Scientist: The target is a bacterial ASCH domain-containing protein: MGNKIRHGKGNFKSIGDNMEKESVIKMWKDYILSLGEDEKQTDKTYSAWYFCDNEQDAHELAQLVLEGTKKATASLFDSYEFENDSLPKKGDHSIITNWQGEAICIIKTTNVEVVPFKNVTEEFARTEGEGDKSLRYWKNCHWDYFSREAKAIGKQADENMLVVCEKFEVVYK

The starting design is a 65-residue minibinder: MESIEDVVERLREAGYSATEIARIVRQSAREAAAEGDPELIAYYREALPKLKELLGQMVASILRI

Structure prediction before any mutation:
């Protein structure tokens, strides 16, 4: 799957610039049309991504989203600074893909809160819907992931590290 | 050490998609961190921010759980 940064009106497509899978392009077009909007005139944008850093979890978590079990996701605040990326905000659209980059569904961000790891709540863990949905499971799982991510960006995990807590709804399947 | 730009170009020429390239680079960065190799860690600290420019905005996504 390819990606590009838009440069001016209608400008894009250098070699290797956009390698999106056809299913992503089609799903976005179909969604925009379903809203009664013109694909060529919409100001809506999206990003496409898969969960986690391995195929099994990427597929399992995407299925939880499709089933309505998973309604939130978490990320490490410092990663946004490191990659010079904007925090998610209410109204953002994401196309969730499988590991191979094929489209699974579209989610729309409904809430974003940034909190220390130690302050993540039982309610948020339940909303994420992973494992047994307990805060204990959530903290064990996310500590392992965030420890690796923190090290990859030259930091170390600690309980005060900021977590970007993002709630969402599925708007297209 | 090969620049991230040259790594990305080689992988494109080999037929990898932008999503696959991002996955490969991010996995390698995590492996370097796990091994504690300071030279590789520094390399990926410089390389990861460049992925959005090299592969496009939509593939430079943050690890989400």
């Amino acid at each position: 799957m390819g990606n590009k940064i838009r440069h001016g009106k209608g400008n894009f497509k250098s070699i290797g610039d956009n390698m999106e899978k056809e299913s992503v392009i089609k799903m976005w077009k179909d969604y925009i049309l379903s809203l009664g909007e013109d694909e060529k005139q919409t100001d809506k944008t999206y990003s496409a991504w898969y969960f986690c850093d391995n195929e099994q979890d990427a597929h399992e978590l995407a299925q939880l989203v499709l089933e309505g079990t998973k309604k939130a996701t978490a990320s490490l605040f410092d990663s946004y600074e490191f990659e010079n990326d904007s925090l998610p905000k209410k109204g953002d659209h994401s196309i969730i893909t499988n590991w191979q980059g094929e489209a699974i569904c579209i989610i729309k961000t409904t809430n974003v809160e940034v909190v220390p790891f130690k302050n993540v709540t039982e309610e948020f863990a339940r909303t994420e819907g992973e494992g047994d949905k307990s805060l204990r499971y959530w903290k064990n799982c996310h500590w392992d992931y965030f420890s690796r991510e923190a090290k990859a960006i030259g930091k170390q995990a600690d309980e005060n590290m900021l977590v970007v807590c993002e709630k969402f709804e599925v708007v297209y399947k | 050490m090969e620049s991230i730009e040259d790594v990305v170009e080689r992988l494109r020429e080999a037929g990898y998609s932008a999503t696959e390239i991002a996955r490969i680079v991010r996995q390698s960065a995590r492996e370097a961190a796990a091994e504690g190799d300071p030279e590789l860690i520094a390399y990926y600290r410089e390389a990861l921010p460049k992925l959005k420019e090299l592969l496009g905005q939509m593939v430079a996504s943050i690890l989400r759980i």

What does the site look like?

Colleague: The binder's C-terminal tail lies along target strand residues Trp49, Thr73 and Ala74, ending beside His142, Tyr145 and Phe146. Its second and third helices meet the target's Tyr50, Trp99 and Phe82, and the acidic Glu83, Asp85 and Glu149. Every structure here is computed, and every verdict on binding comes from a prediction rather than a measurement.

Scientist: What happens with S28G?

Colleague: Binder Ser28, in the second helix, has no lasting target contact. The mutant ranks higher and becomes the current lead. Gly28 touches nothing either, but the pose shifts: binder Ala18 and Met58 gain backbone hydrogen bonds with target Met19 and Ala48, and binder Ser61 bonds to target Glu83. The benefit is probably indirect.

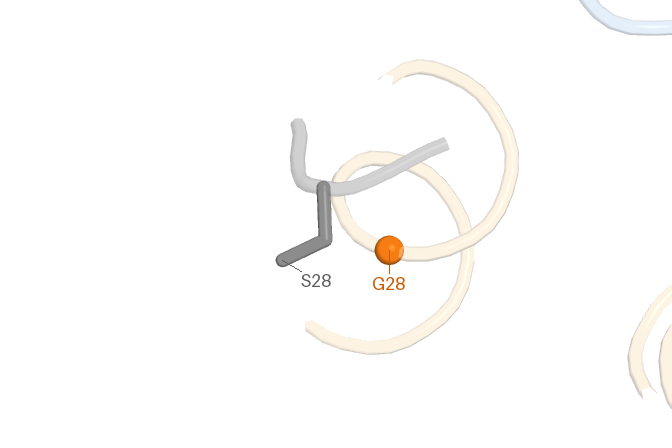
S28G, with no target residue near enough to draw; close-ups show old side chains in gray, new ones in orange and target residues in blue. In every panel, a dashed line is a polar contact in that particular model; the description keeps to bonds found in a majority of the models.

Scientist: And M58N, in the tail?

Colleague: Binder Met58 rests against target Tyr46 and pairs its backbone with target Ala48. This mutant comes out far ahead in the prediction and takes over as the current lead. Asn58 keeps the backbone bond without the Tyr46 packing, while binder Val59, Ser61 and Leu63 settle against target Glu20, Trp49 and Tyr50, at the cost of some other tail contacts. A smaller polar residue may let the tail seat better.

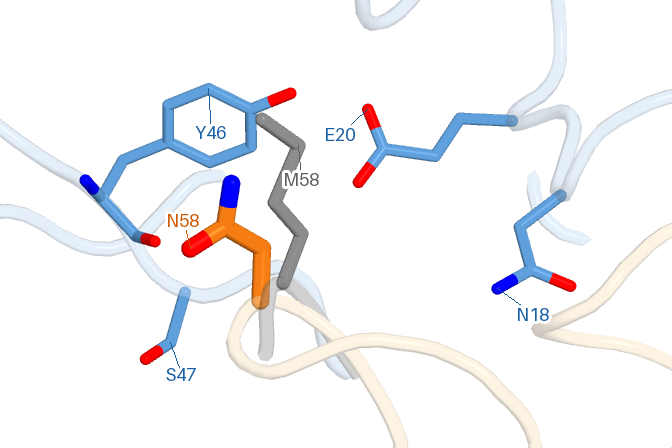
M58N with target Asn18, Glu20, Tyr46 and Ser47.

Scientist: What about L63D?

Colleague: The tail's Leu63 lies against target Tyr50. The mutant ranks about level with the current lead, which stays. Asp63 gives up that contact and sits near the like-charged target Glu149, so the position seems tolerant.

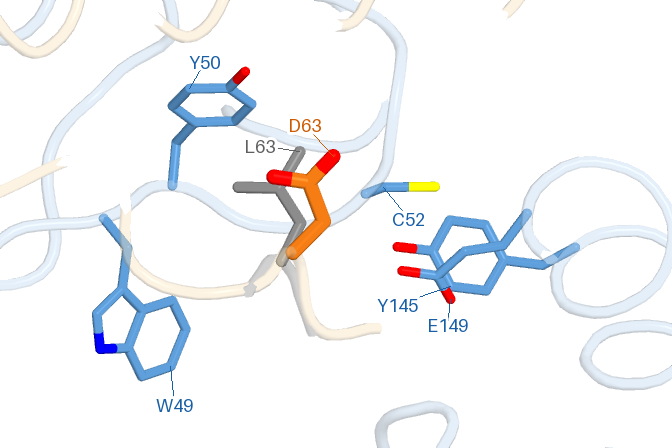
L63D with target Trp49, Tyr50, Cys52, Tyr145 and Glu149.

Scientist: And its neighbour, with I62V?

Colleague: Binder Ile62 touches target Ser79, Tyr80, Glu83 and Asp85. The ranking is essentially unchanged, and the edit is set aside. The shorter valine reaches only Ser79 and Tyr80, but binder Ser61 picks up the two acidic residues, perhaps compensating.

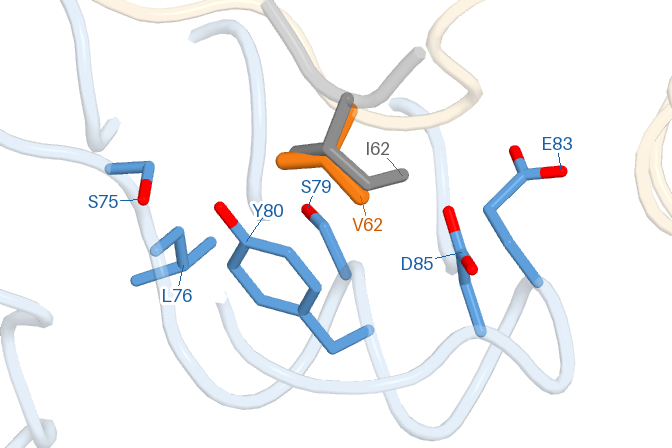
I62V with target Ser79, Tyr80, Glu83 and Asp85.

Scientist: How does E9R fare?

Colleague: Glu9, in the binder's first helix, leans on target Ile15. The prediction is a draw, so the current lead stands. Arg9 holds no persistent contact, suggesting that the original one matters little.

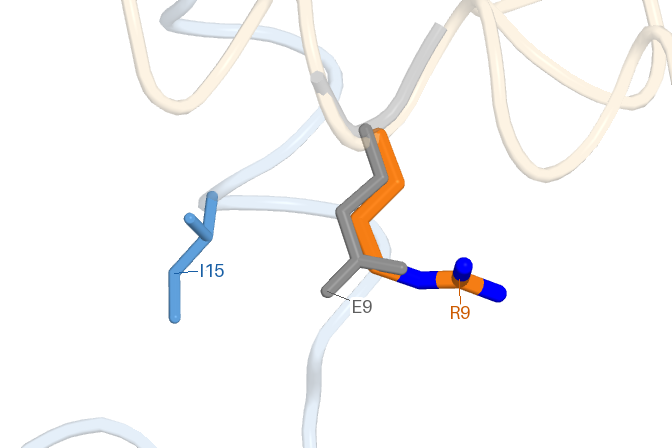
E9R beside target Ile15.

Scientist: What does R64E do?

Colleague: The tail's Arg64 lies against target Trp49, Phe51, Thr73, Ala74 and Ser75, pairs its backbone with Cys52 and forms a salt bridge with Glu166. The mutant underperforms badly in silico and is dropped. No reliable binding arrangement emerges, so its contacts cannot be read. Plausibly, glutamate replaces attraction to Glu166 with repulsion and is too short to supply the same packing.

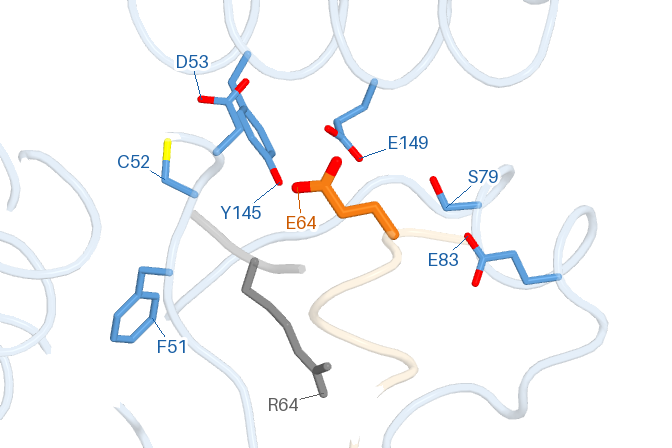
R64E overlaid on the current lead's pose, with target Phe51, Cys52, Asp53, Tyr145 and Glu149.

Scientist: And Y44F?

Colleague: Tyr44, in the binder's third helix, has no regular partner on the target. The mutant ranks much the same and is not kept. Phe44 has no partner either, so the hydroxyl looks dispensable.

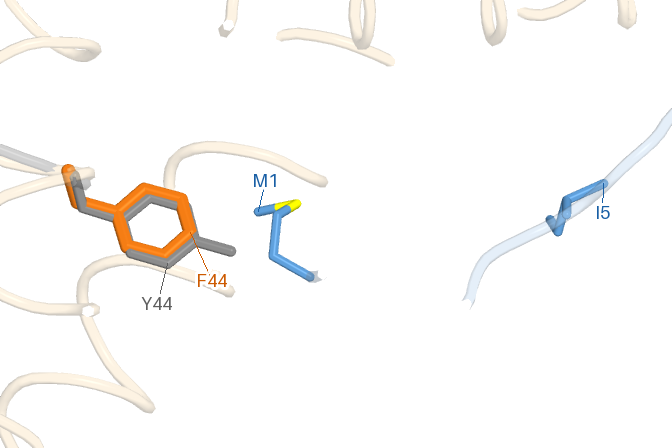
Y44F with target Met1 and Ile5.

Scientist: What about R10V, in the first helix?

Colleague: Binder Arg10 makes no consistent target contact. The mutant comes out even, leaving the current lead in place. Val10 also stays off the interface, and a new hydrogen bond from binder Asn58 to target Tyr46 brings no evident gain.

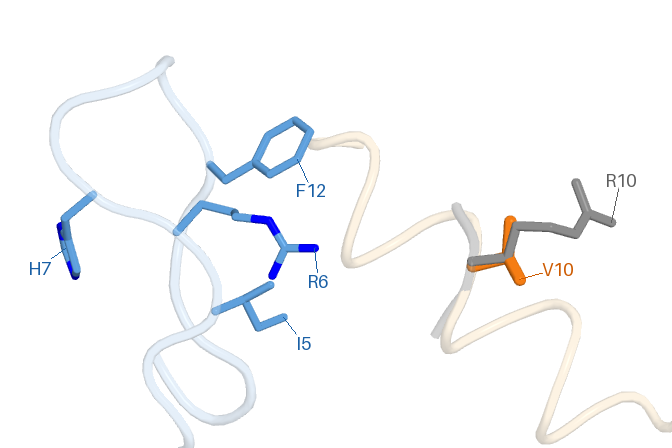
R10V with target Ile5, Arg6, His7 and Phe12.

Scientist: How does E20T+Q27R+L40A+I62P compare?

Colleague: In the binder's second helix, Glu20 forms a salt bridge with target Lys21, and Gln27 rests on target Trp99. Binder Leu40 has no target partner, and Ile62 covers the target's Ser79 and Tyr80 patch. The mutant ranks far worse and is discarded. Binder Thr20 only grazes target Tyr50, Arg27 only brushes Asp53 and Trp99, Ala40 touches nothing, and Pro62 retains just Ser79 and Tyr80. The pose moves, and binder Arg23 loses its hold on Trp99. The second helix probably loses its footing, though no single edit can be blamed.

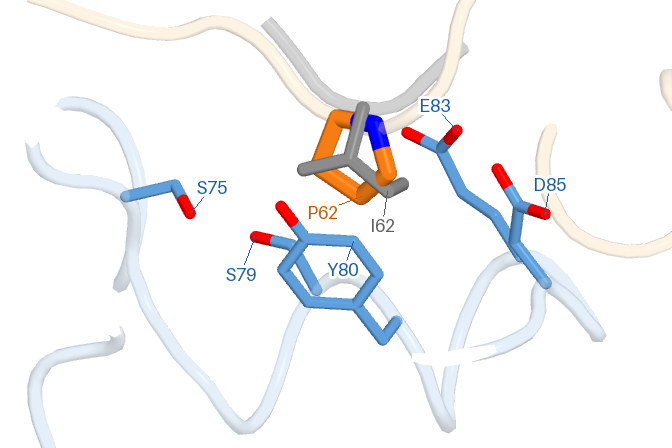
I62P with target Ser75, Ser79, Tyr80, Glu83 and Asp85.

Scientist: And L48M, in the third helix?

Colleague: Binder Leu48 sits against target Phe82. The mutant comes out far behind in the prediction, so leucine stays. Met48 touches both Phe82 and Glu83, but binder Pro49 leaves Phe82, Arg45 leaves target Ile153, and Gln27 leaves target Trp99. The longer side chain may nudge the helices out of position.

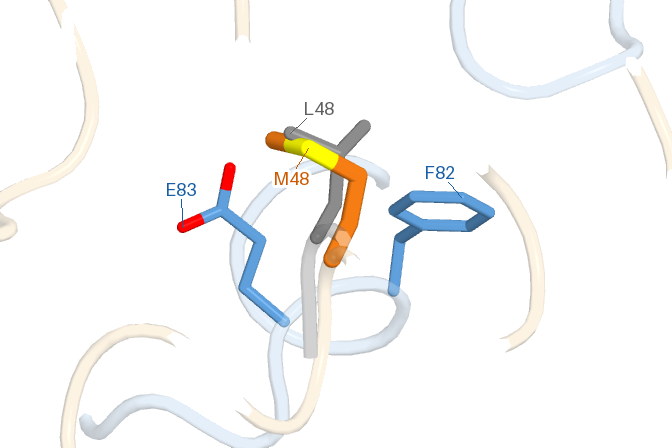
L48M with target Phe82 and Glu83.

Scientist: What happens with R23F?

Colleague: Arg23, in the binder's second helix, lies across target Tyr50 and Trp99 and hydrogen-bonds to the Trp99 backbone. The mutant ranks much lower and is not carried forward. Phe23 still meets both rings but cannot make that bond, and binder Gln27 and Arg45 again lose their packing. This spot appears to need a hydrogen-bond donor as well as bulk.

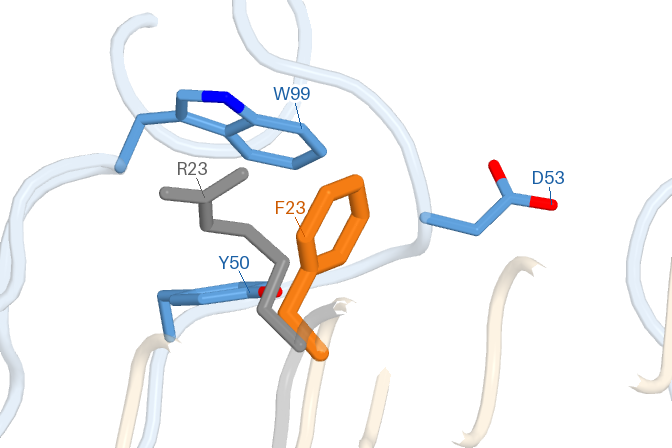
R23F with target Tyr50, Asp53 and Trp99.

Scientist: And E31Q, further along that helix?

Colleague: Binder Glu31 has no stable contact with the target. The mutant performs on a par with the current lead, which remains. Gln31 makes none either, so this charge seems unimportant.

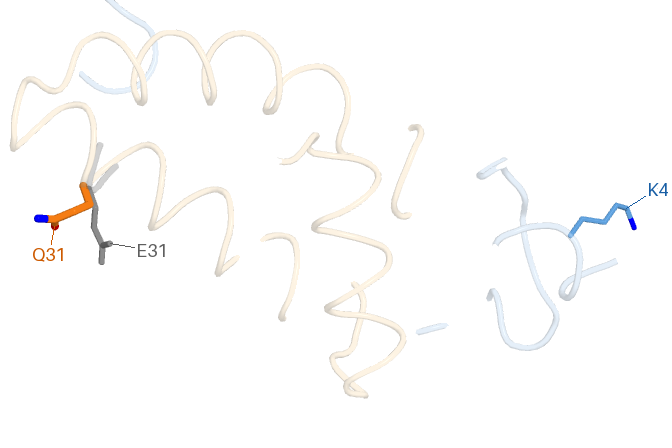
E31Q beside target Lys4.

Scientist: What about E2K+R12H+L54N+R64P?

Colleague: Binder Glu2, at the N-terminus, is free of the target. Arg12, in the first helix, hydrogen-bonds to target Asn18, which the third helix's Leu54 just brushes. Arg64 holds the salt bridge to target Glu166. The mutant underperforms by a wide margin in silico and is dropped. Binder Lys2 and Asn54 make no lasting contacts, and His12 meets target Met19. Pro64 keeps the Cys52 backbone bond and some packing but loses the salt bridge. That loss is a likely cause, given R64E, though the other edits may contribute.

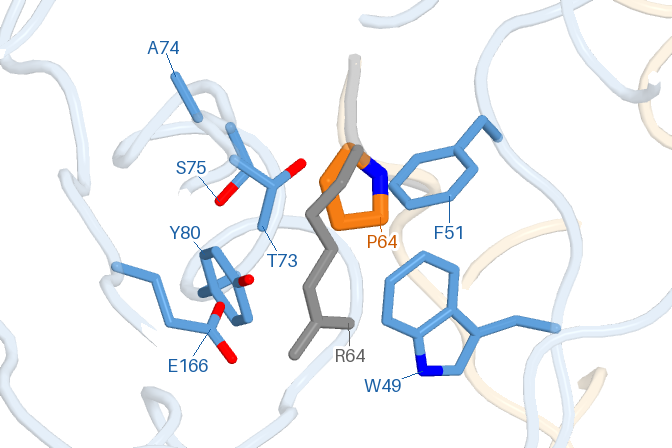
R64P with target Trp49, Thr73, Ser75 and Glu166.

Scientist: How does T19Y+D37V+L40I+N58W do?

Colleague: Thr19, in the binder's second helix, nestles against target Tyr50 and Gly101. Binder Asp37 and Leu40 have no target partners, and Asn58 pairs its backbone with target Ala48. The mutant ranks far below the current lead, which stays. Tyr19 keeps the same neighbours, and Val37 and Ile40 remain uninvolved, but Trp58 loses the backbone bond and scarcely reaches Ala48. The pose shifts, breaking binder Glu20's salt bridge with target Lys21. One or both new rings may be too bulky, but their effects cannot be separated.

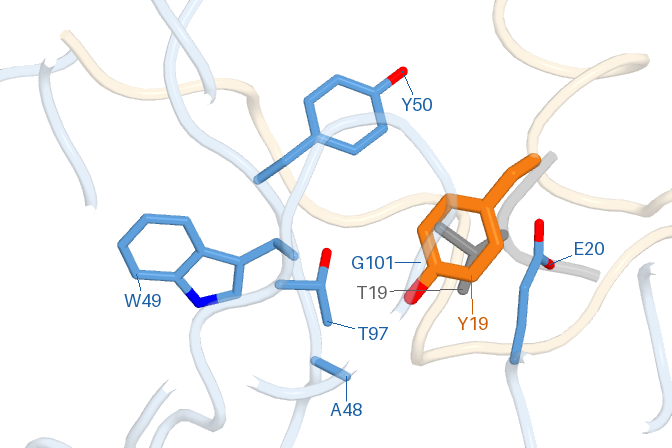
T19Y with target Ala48, Trp49, Tyr50, Thr97 and Gly101.

Scientist: And E20T+K52G+I62P+L63Y?

Colleague: Binder Glu20 and the third helix's Lys52 form salt bridges with target Lys21 and Asp85. In the tail, Ile62 covers the target's Ser79 and Tyr80 patch, and Leu63 touches target Tyr50. The mutant falls well behind in the prediction and is not kept. Binder Thr20 bonds to Tyr50, Gly52 touches nothing, Pro62 keeps only Ser79 and Tyr80, and Tyr63 meets target Asp53. Both salt bridges vanish, and in the altered pose binder Arg23 and Gln27 leave target Trp99. These losses probably add up.

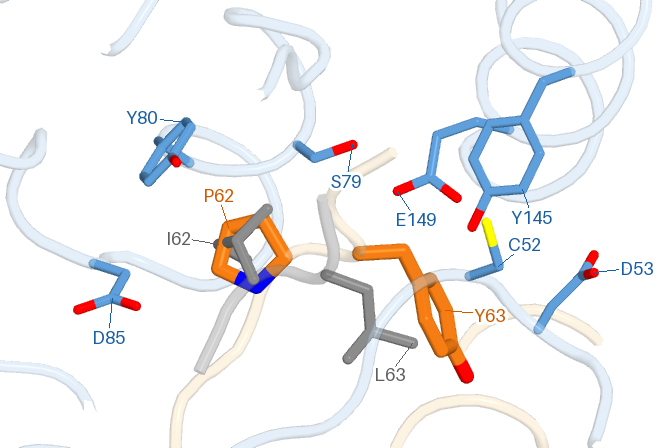
I62P+L63Y with target Asp53, Ser79, Tyr80, Tyr145 and Glu149.

Scientist: What does L40Y do?

Colleague: Leu40, in the binder's third helix, has no lasting target contact. The ranking holds roughly steady, and the current lead is retained. Tyr40 finds no partner either, which probably explains why the extra bulk is tolerated.

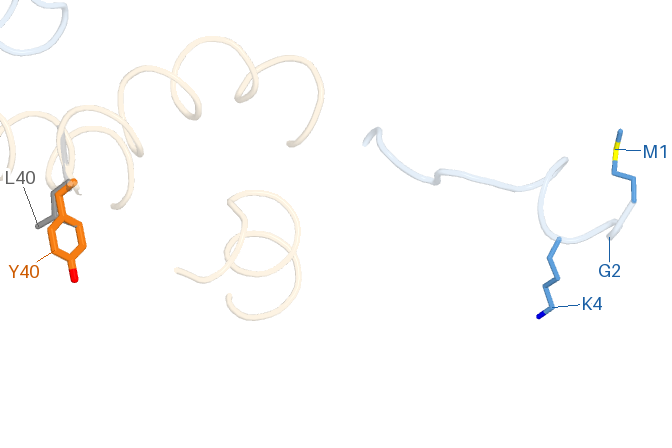
L40Y with target Met1, Gly2 and Lys4.

Scientist: What about T19V+S61T+I62V+L63D?

Colleague: Binder Thr19 touches target Tyr50 and Gly101. In the tail, Ser61 rests on target Trp49, Ile62 on the Ser79 and Tyr80 patch, and Leu63 on Tyr50. The mutant outperforms the current lead in silico and replaces it, with all four edits kept. Val19 adds packing on target Ala48, Thr61 hydrogen-bonds to target Asp85, and Val62 meets Ser79, Tyr80 and Glu83. Asp63 makes a backbone hydrogen bond to target Tyr145, though it lies near Glu149, which gains a salt bridge from binder Arg26. I62V and L63D are each neutral alone, so the gain may come from the other two edits or from the combination.

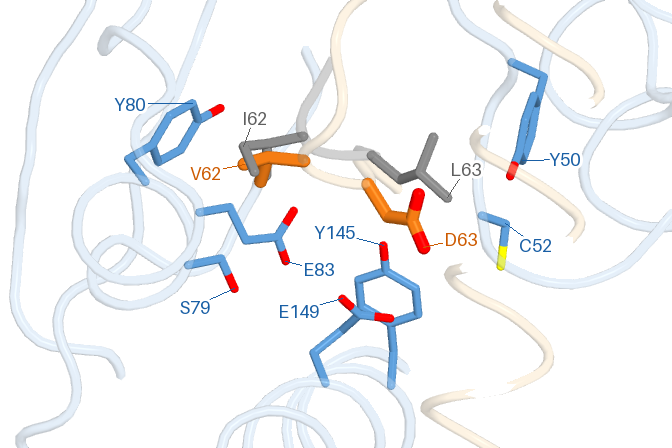
I62V+L63D with target Tyr50, Ser79, Tyr80, Glu83, Tyr145 and Glu149.

Scientist: And Q27G+L48K+A60M+I65W?

Colleague: Binder Gln27 and Leu48 rest on target Trp99 and Phe82. The tail's Ala60 touches target Trp49 and pairs its backbone with Ala48. The terminal Ile65 fits among target Cys52, Ala74, His142 and Tyr145, with backbone bonds to Lys70, Thr73 and Ala74. The mutant ranks much worse, and the current lead stands. Gly27 loses Trp99, and Met60 touches Ser47 and Trp49 without the backbone bond. Trp65 reaches target Asp53, Phe146 and Glu149 but gives up His142 and Lys70. Lys48 gains a salt bridge with Glu83, while binder Arg26 and Arg30 lose theirs with Glu149. Larger side chains may unseat the tail, but no edit is isolated.

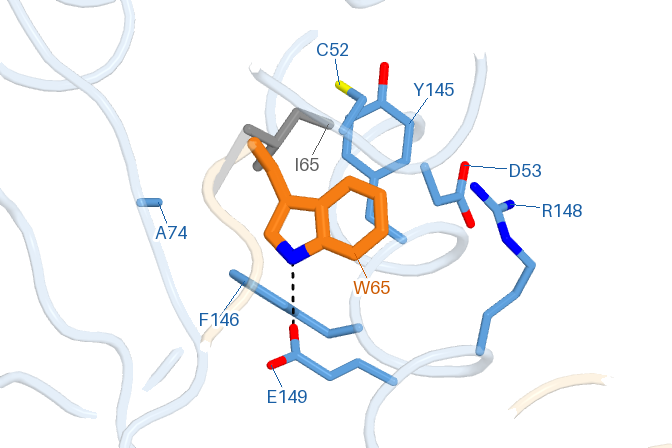
I65W with target Cys52, Asp53, Ala74, Tyr145, Phe146 and Glu149.

Scientist: Which design is best overall?

Colleague: The one carrying S28G+M58N+T19V+S61T+I62V+L63D, which ranks far above the start and has a confidently predicted interface: MESIEDVVERLREAGYSAVEIARIVRQGAREAAAEGDPELIAYYREALPKLKELLGQNVATVDRI

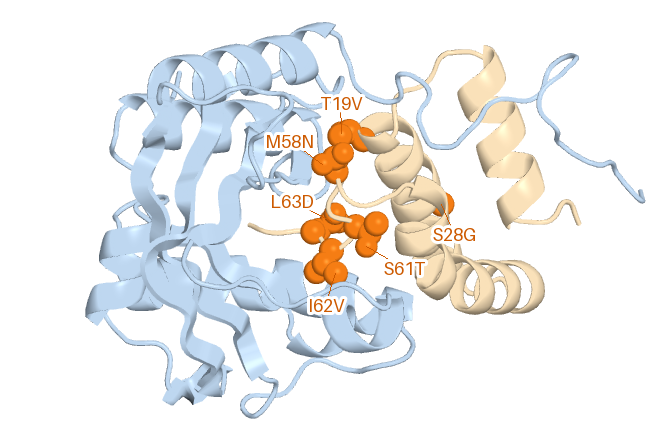
The final complex, with the target in pale blue, the binder in pale orange and side chains that differ from the start as orange spheres.

Scientist: So what does this target want from a binder?

Colleague: The predictions favor a tail anchored by backbone hydrogen bonds to target Ala48, Cys52 and Ala74, with binder Arg64 reaching Glu166. Asparagine beats methionine at binder position 58, and the best design has compact residues at 60 to 62 and isoleucine at 65. On the helices, they favor Arg23 against target Tyr50 and Trp99, Leu48 against target Phe82, and glycine at 28, probably for its effect on the pose. The best design also has valine at 19 and salt bridges from Glu20, Arg26, Arg30 and Lys52, although none of these is tested alone. Binder positions 9, 10, 31, 40, 44 and 63 tolerate the single edits tried.

The predictions argue against an acid at 64, phenylalanine at 23 and methionine at 48. Proline at 62 or 64 and large rings at 19, 58 or 65 are also suspect, but appear only in combined mutants.